# Designing a minibinder for a Bacteroidales single-stranded DNA-binding protein

The target is a single-stranded DNA-binding protein from Bacteroidales, or possibly one domain of it. Proteins of this family coat exposed single-stranded DNA while it is being copied or repaired. The binder is a 65-residue minibinder built from three helices. Every structure and every binding outcome described here was computed by a prediction model; none was measured in a laboratory.

Target sequence: MENWVNKVELRGNVGFDPKLISLEDGGSFIRFSLATNETFKNRKGELHEETVWHNIIAWNGKNIPDFSQIKKGSYLHVTGRIKSVQYQTKSGTERHTYEIIAVSIKLLDRESLE

Starting design: NLSEERREKAIAFFLEYMDFLEEYEDKITPEDFEMLEKMFQKAKSIKKMEKFMDVLEAFAEKFEQ

Folding the sequences together gives this model.
Amino acid sequence: MENWVNKVELRGNVGFDPKLISLEDGGSFIRFSLATNETFKNRKGELHEETVWHNIIAWNGKNIPDFSQIKKGSYLHVTGRIKSVQYQTKSGTERHTYEIIAVSIKLLDRESLE
Amino acid sequence: NLSEERREKAIAFFLEYMDFLEEYEDKITPEDFEMLEKMFQKAKSIKKMEKFMDVLEAFAEKFEQ
């Protein structure tokens, strides 16, 4: 057991068709956005809805379904960890983003959650 | 190790390409996009990905004219 915790658990819908990337060493990954839609009441009792978009990267491997099963609108349960990714553009601009590296992805049936 | 470093570089190149598409979405024609997507999908090694980034640089220079 590590002295730290980096765990994310999400349930939501894929926003756009994922992009698949294959490498010559046999590894491949898929990247997509996952929307979580949250509802809450403000201090006045008014209903509000927020959509949060999460960047998901999943390498092929154990507990990750065949990438062909993950499409726009897919309802997923995702566990993973947050990874800070930094890179520099060709123009020299420094970019920084957070990606969630999936450890597990499960396809869900929205109707079964009634 | 080399496999882990290679994987990290691949993610970075992918994100750089996504940034390019977003930055120049107003200027990329459907024909350019189709060509770039084909080239990207064929770039399966770090060396080929670096060459693909050179192509993106050439497009960016053209778009900044």
């Amino acid at each position: 057991m590590e002295n730290w915790v980096n765990k994310v658990e999400l349930r939501g819908n894929v926003g756009f068709d994922p992009k698949l990337i294959s490498l010559e060493d046999g590894g491949s990954f898929i990247r997509f956005s996952l929307a979580t839609n949250e509802t809450f009441k403000n201090r006045k009792g008014e209903l509000h809805e927020e959509t949060v978009w999460h960047n998901i990267i999943a390498w092929n491997g154990k507990n990750i379904p065949d990438f062909s099963q993950i499409k726009k609108g897919s309802y997923l349960h995702v566990t993973g960890r947050i990874k800070s990714v930094q890179y520099q553009t060709k123009s020299g601009t420094e970019r920084h983003t957070y990606e969630i590296i999936a450890v597990s992805i499960k396809l869900l049936d929205r109707e079964s959650l009634e | 190790n080399l496999s882990e470093e290679r994987r990290e570089k691949a993610i970075a190149f992918f994100l750089e390409y996504m940034d390019f598409l977003e930055e120049y979405e107003d200027k990329i024609t459907p024909e350019d996009f189709e060509m770039l997507e084909k080239m990207f999908q064929k770039a399966k090694s770090i060396k080929k990905m670096e060459k693909f980034m050179d192509v993106l640089e050439a497009f960016a220079e053209k778009f900044e004219q």

The site lies mostly on the target's strands. Apolar and aromatic residues (I21, L23, F29, I57, W59, V85, Y87) form its middle, and charged ones (K19, R31, K83, R95, E99) are interspersed among them. Two loops complete it, one with E24 and D25, the other with K90 and S91. In the starting model, the binder's helix 1 lay across the strands, helix 3 reached K90, and the loop before helix 3 sat beside E24.

Each mutant below was compared with the current lead, the best design up to that point.

## Helix 1 across the strands

The first mutant combined R7K + I11V + L15Y, all on helix 1. In the starting design, the binder's R7 lay against W59, I11 touched F29, I57 and W59, and L15 touched V85, Y87 and E99. Under R7K + I11V + L15Y, the affinity of this binder was predicted to move downward, so the starting design remained the lead. K7 still covered W59, while V11 kept F29 and I57 but lost W59. Y15 held all of leucine's contacts and added a hydrogen bond to E99, and the binder's K48 formed a salt bridge with E24. These contacts do not explain the drop.

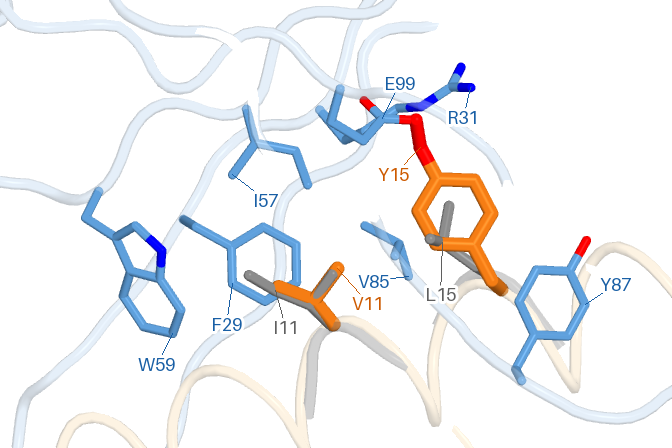
Close-up of L15Y and I11V near target residues F29, R31, I57, W59, V85, Y87 and E99, with the old side chains in gray, the new ones in orange and the target's residues in blue. In every panel, a dashed line is a polar contact in that particular model; some don't hold up in repeat predictions, and the text doesn't count them.

The next mutant carried I11V + A12I + A60V. I11 had the contacts just described, A12 touched only Y87, and A60, on helix 3, had no steady contact with the target. Swapped into the current lead, the I11V + A12I + A60V change was predicted to boost binding to the target, and it became the new lead. V11 again gave up W59, but I12 reached V85 as well as Y87, and V60 settled against K90. Elsewhere, L15 gained R31, D19 gained T89, and E23 gained a hydrogen bond to S91. The larger apolar side chains at 12 and 60 probably buried more surface, though the substitutions were not tested separately.

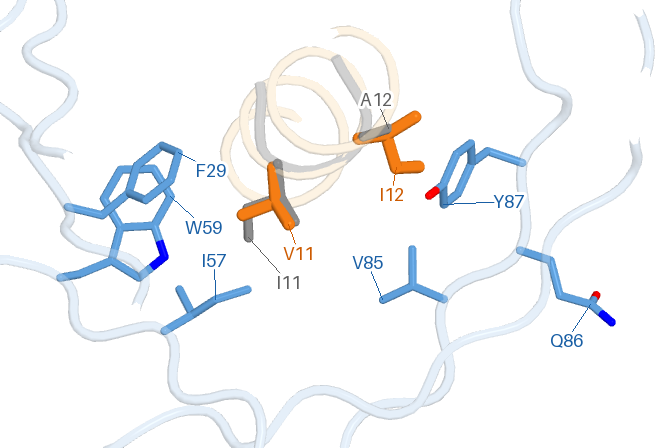
Close-up of I11V and A12I beside target residues F29, I57, W59, V85, Q86 and Y87.

Then came R7H + L15M + E16L. In this lead, R7 touched W59, L15 touched R31 and Y87, and E16 touched Y87. Per the model, R7H + L15M + E16L probably lowered affinity for the target, and by a wide margin, so the lead stayed put. H7 kept W59, added L23 and formed a hydrogen bond to D25. M15 exchanged R31 for V85 and E99 while keeping Y87, L16 touched Y87 and T89, and V11 regained W59. V60 lost K90. Removing the polar group at 16 may have hurt, but the contacts do not account for so large a fall.

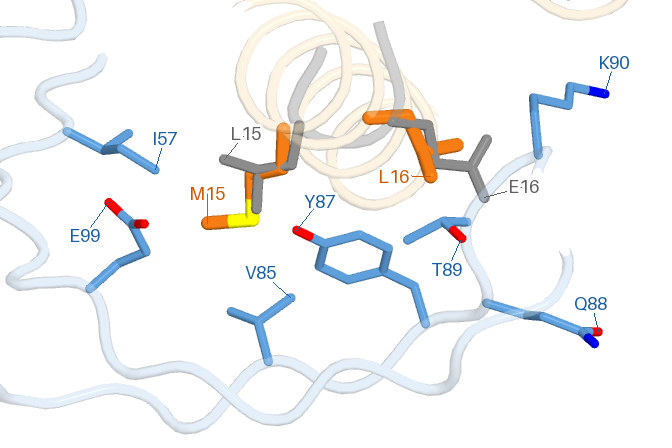
Close-up of L15M and E16L around target residues I57, V85, Y87, Q88, T89, K90 and E99.

## The N-terminus and the loop by E24

L2I + R6W + R7T altered the start of the binder. L2 had touched L23 and D25, R6 had formed a salt bridge with D25, and R7 had covered W59. Under L2I + R6W + R7T, the affinity of this binder was predicted to move sharply downward, and the lead was kept. The model could no longer place these side chains reliably, so there are no new contacts to interpret. One plausible factor is the loss of two positive charges near the acidic D25.

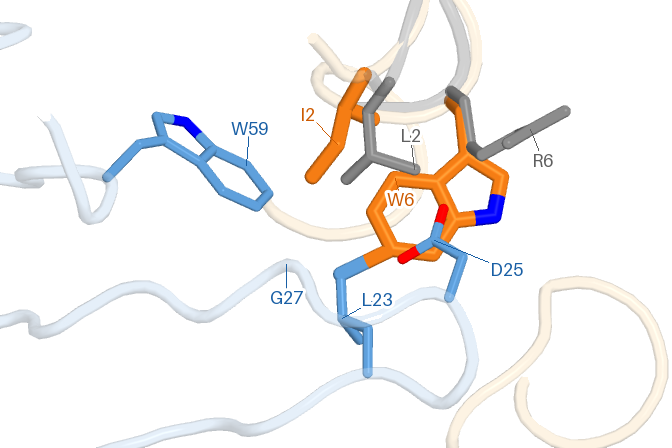
Close-up of R6W and L2I near target residues L23, D25, G27 and W59.

K44L + S45R changed the loop before helix 3. K44 had touched S22, L23 and E24, and its backbone had hydrogen-bonded to the backbone of E24. S45 had only marginal contact with E24. Swapped into the current lead, the K44L + S45R change was predicted to impair binding to the target, and it was not carried forward. L44 held on to L23 alone, without the backbone hydrogen bond. R45 came no closer to E24 than serine had, and M18 lost K19. Leucine cannot offer a positive charge to E24, which may be part of the reason.

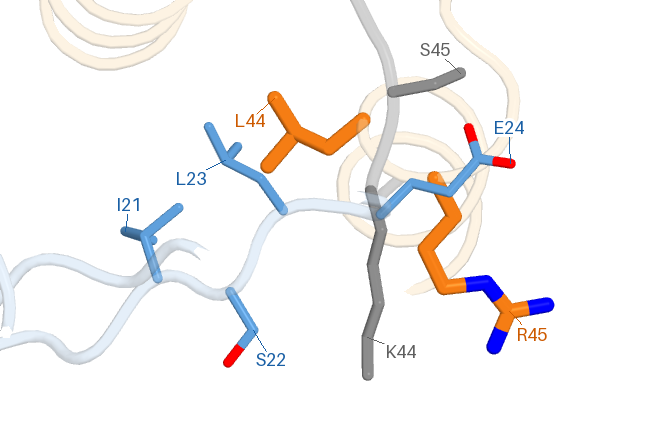
Close-up of K44L and S45R beside target residues I21, S22, L23 and E24.

L2W + L15I paired the N-terminus with the middle of helix 1. L2 had touched L23 and D25, and L15 had touched R31 and Y87. Per the model, L2W + L15I probably lowered affinity for the target, leaving the lead unchanged. W2 kept its neighbors and added a hydrogen bond to D25, while I15 gained V85 and E99. Farther along helix 1, D19 lost its packing against Y87 and T89, and E23 lost its hydrogen bond to S91. Those losses may have outweighed the local gains, but neither substitution can be singled out.

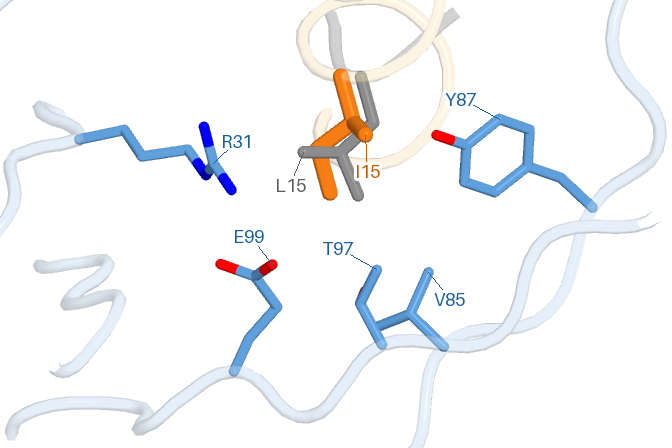
Close-up of L15I near target residues R31, V85, Y87, T97 and E99.

## Around K90 and R95

L56M + E64D fell on helix 3, where L56 grazed K90 and E64 grazed S91. Under L56M + E64D, the affinity of this binder was predicted not to move, and the lead was retained. M56 sat much as leucine had, and D64 had no steady contact. E8, on helix 1, lost its packing and salt bridge with K83. Changes at the rim of an interface often matter little, which would fit this result.

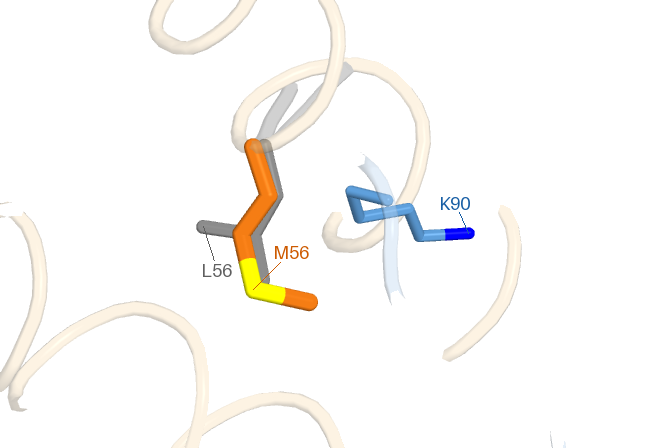
Close-up of L56M beside target residue K90.

D19T + M53D touched two helices. D19 had made a hydrogen bond to Y87, packed against Y87 and T89, and formed a salt bridge with R95; M53 had lain against K90. Swapped into the current lead, the D19T + M53D change was predicted not to alter binding to the target, and the lead stayed as it was. T19 kept the hydrogen bond to Y87 and its contact with T89. D53 formed a salt bridge with K90, F20 also reached K90, and E23 gained T89 and a salt bridge with R95. Against that, I12 lost Y87, L15 lost R31 and M18 lost K19. The new charge pairs may have offset what was lost.

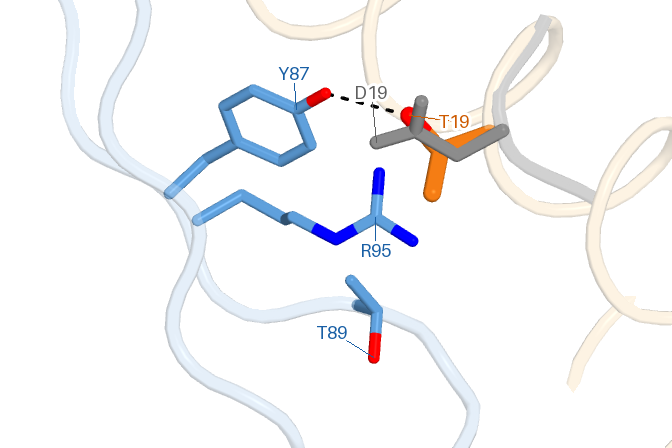
Close-up of D19T near target residues Y87, T89 and R95.

## The middle of helix 1

F14L + L15F + K44M came next. F14 had touched K19, I21, F29 and R31, L15 had touched R31 and Y87, and K44 had its contacts and backbone hydrogen bond around E24. Per the model, F14L + L15F + K44M probably lowered affinity for the target, so it was set aside. L14 reached the same residues as phenylalanine. F15 gave up R31 but touched V85, Y87 and E99. M44 kept the backbone hydrogen bond, S22 and L23, but lost its packing on E24. M18 also lost K19, and V60 lost K90. The missing positive charge at 44 may have contributed, as it may have in K44L.

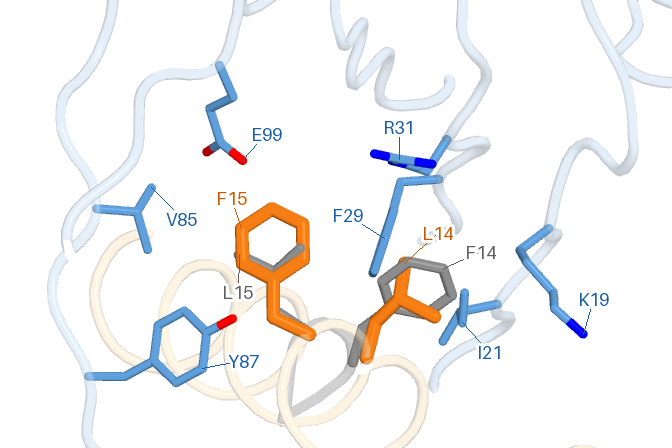
Close-up of F14L and L15F around target residues K19, I21, F29, R31, V85, Y87 and E99.

In R7K + E16Q, R7 had covered W59 and E16 had touched Y87. Under R7K + E16Q, the affinity of this binder was predicted to move upward, and this mutant became the new lead. K7 still covered W59. Q16 touched Y87 and K90, and its side chain hydrogen-bonded to the backbone of Q88; L56 also settled against K90. Glutamine is polar but uncharged, which may suit a spot beside exposed backbone, though the R7K change arrived with it.

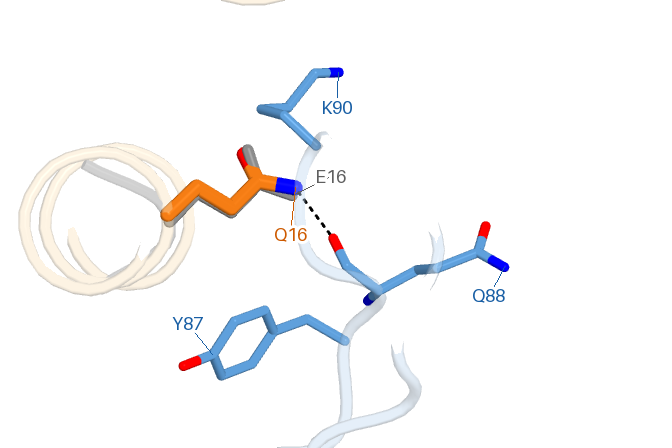
Close-up of E16Q beside target residues Y87, Q88 and K90.

F14L + L15Y put two substitutions side by side. F14 had touched K19, I21, F29 and R31, and L15 had touched R31 and Y87. Swapped into the current lead, the F14L + L15Y change was predicted to boost binding to the target, and it took over as the lead. L14 again kept all of phenylalanine's contacts. Y15 packed against I57, V85 and Y87 and hydrogen-bonded to N55 and E99. M18 moved from K19 to R31, E37 lost its salt bridge with K19, and K48 gained one with E24. Tyrosine's mix of aromatic ring and hydroxyl probably suits this partly apolar, partly polar patch, but the pair was not split.

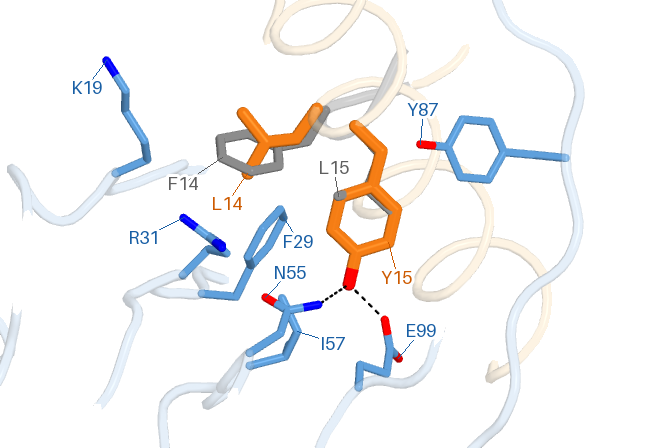
Close-up of L15Y and F14L near target residues K19, F29, R31, N55, I57, Y87 and E99.

K7R + Y15L + M18E followed. K7 had covered W59, Y15 had the contacts just listed, and M18 had touched R31. Per the model, K7R + Y15L + M18E probably lowered affinity for the target, and the lead held. R7 kept W59, and E18 formed a salt bridge with R31. L15 touched R31, V85 and Y87 but made no hydrogen bonds. E37 regained its salt bridge with K19, while K48 lost E24 and I12 lost V85. Leucine has no polar group to replace tyrosine's hydroxyl, a likely part of the cost.

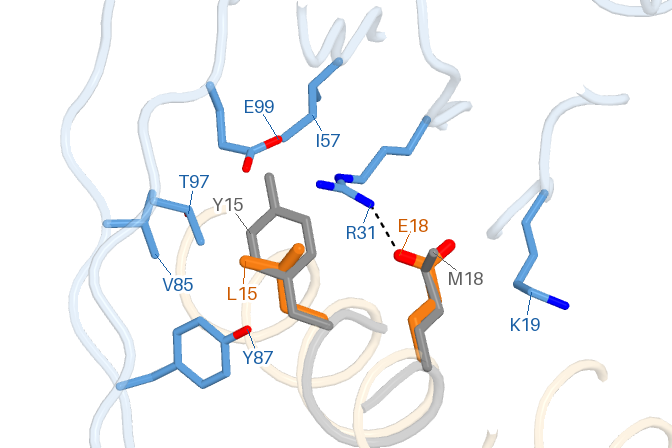
Close-up of Y15L and M18E around target residues K19, R31, I57, V85, Y87, T97 and E99.

## From Y87 across to D25

I12Y + K48Q altered I12, which had touched V85 and Y87, and K48, which had formed a salt bridge with E24. Under I12Y + K48Q, the affinity of this binder was predicted not to move, and the lead was kept. Y12 touched Y87 only, and Q48 had no steady contact. Q16 exchanged its packing on Y87 for T89 and hydrogen-bonded to the backbone of K90, while Y24 reached S91. E8 lost its packing on K83, and Y15 lost I57. Gains and losses may simply have balanced.

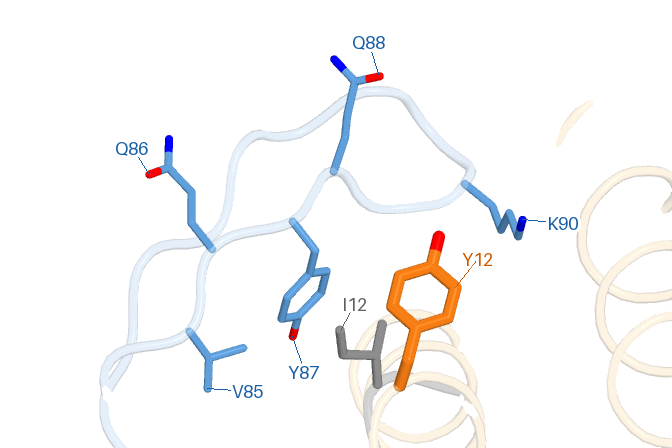
Close-up of I12Y beside target residues V85, Q86, Y87, Q88 and K90.

L2F + E8G changed L2, which in this lead touched L23, D25 and W59, and E8, which packed against K83 and formed a salt bridge with it. Swapped into the current lead, the L2F + E8G change was predicted not to alter binding to the target, so the lead did not change. F2 kept leucine's contacts and added G26, G8 touched nothing steadily, and M49 gained L23. The larger aromatic surface at 2 may have made up for the lost charge pair.

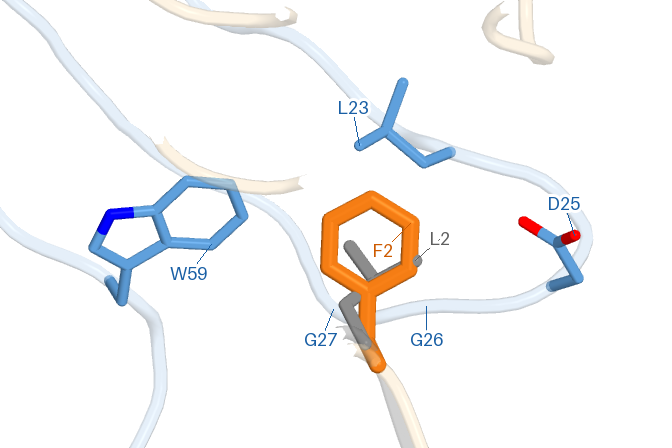
Close-up of L2F near target residues L23, D25, G26, G27 and W59.

I12F + L14Y placed aromatic residues at two positions on helix 1. I12 had touched V85 and Y87, and L14 had touched K19, I21, F29 and R31. Per the model, I12F + L14Y probably lowered affinity for the target, and by a large amount, so the lead stood. F12 lost V85, yet Y14 still reached everything leucine had. The shifts elsewhere matched those seen with I12Y + K48Q, which had held level, so they do not explain the fall. Tyrosine's hydroxyl may sit poorly near apolar I21 and F29.

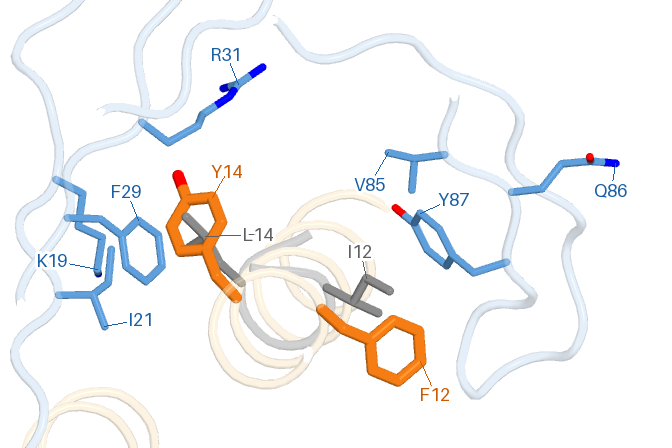
Close-up of L14Y and I12F around target residues K19, I21, F29, R31, V85, Q86 and Y87.

## Position 15 and its surroundings

Y15L + Q16N + M18V changed three contact residues. Y15 had packed against I57, V85 and Y87 and hydrogen-bonded to N55 and E99. Q16 had touched Y87 and K90 and hydrogen-bonded to the backbone of Q88, and M18 had touched R31. Under Y15L + Q16N + M18V, the affinity of this binder was predicted to move downward, and the lead was kept. L15 touched R31, V85 and Y87. N16 kept Y87 and hydrogen-bonded to the backbone of K90 instead, while V18 had only marginal contact with K19 and R31. A10 gained F29, F13 gained I21 and E37 regained K19, but E8 lost its packing on K83, I12 lost V85 and D19 lost T89. Losing tyrosine's hydroxyl is again a likely factor.

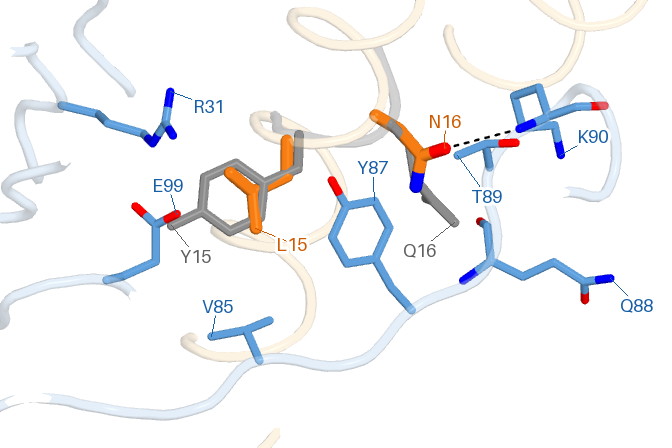
Close-up of Y15L and Q16N near target residues R31, V85, Y87, Q88, T89, K90 and E99.

Y15V + V60T replaced the same tyrosine, along with V60, which had touched K90 and S91. Swapped into the current lead, the Y15V + V60T change was predicted to impair binding to the target, and it was not adopted. V15 touched only R31, and T60 had no steady contact. A10 gained F29, and Y17 and M18 gained K19, but E8 lost K83 entirely and I12 lost V85. Valine is small and apolar, so it could replace neither tyrosine's ring nor its hydroxyl.

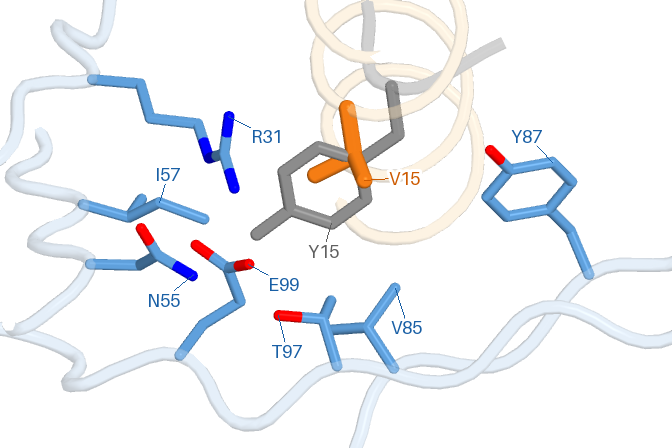
Close-up of Y15V beside target residues R31, N55, I57, V85, Y87, T97 and E99.

## The final design

The best design was therefore the F14L + L15Y mutant, built on the two earlier gains. It differs from the start by R7K, I11V, A12I, F14L, L15Y, E16Q and A60V, and its binding was predicted to be far better.

Final design: NLSEERKEKAVIFLYQYMDFLEEYEDKITPEDFEMLEKMFQKAKSIKKMEKFMDVLEAFVEKFEQ

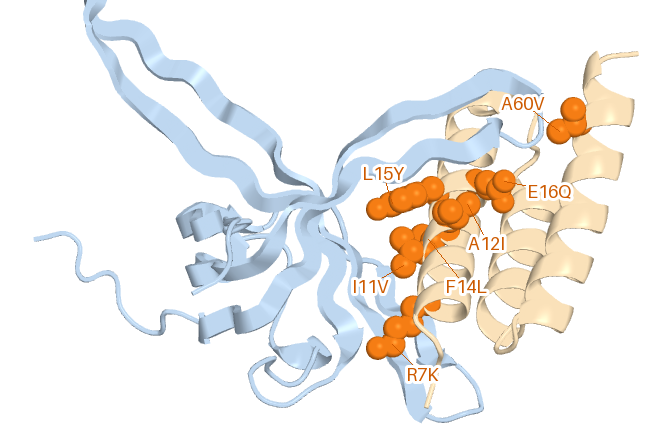
The whole final complex, with the target in pale blue, the binder in pale orange and the side chains that differ from the start shown as orange spheres.

## What this target wants from a binder

The predictions favor a helix laid across the strands, with its side chains matched to the patches beneath. Position 15 has the most consistent record. Tyrosine, which packs near I57, V85 and Y87 and hydrogen-bonds to N55 and E99, belongs to the best design, and every mutant that replaced it there was predicted to be weaker. Still, it always changed in company, and an early mutant containing L15Y also fell short, so its value seems to depend on its surroundings.

Position 14, over I21 and F29, favors an apolar side chain. Leucine and phenylalanine reached the same residues, whereas tyrosine appeared in a mutant with a large predicted loss. Position 12 favors isoleucine against V85 and Y87. Tyrosine there was tolerated alongside K48Q, and phenylalanine was tested only beside L14Y. Position 16 favors glutamine, polar and long enough to reach both K90 and the backbone of Q88. Leucine and asparagine appeared only in weaker mutants.

At the edges, a long, positively charged residue at 7 suits W59, with lysine in the best design and arginine not clearly separated from it. A lysine at 44 suits E24, and R6 pairs with D25. Position 2 accepted leucine or phenylalanine. Valine at 60 adds apolar contact near K90. The salt bridges from E8 to K83 and K48 to E24 look less critical, since mutants lacking either could hold level.

The things to avoid are removing the positive charges near E24 and D25, trading away the tyrosine at 15, and placing a tyrosine at 14. Most of these substitutions were tested in groups, so single changes would be the natural next check, and only experiments can show whether the design binds.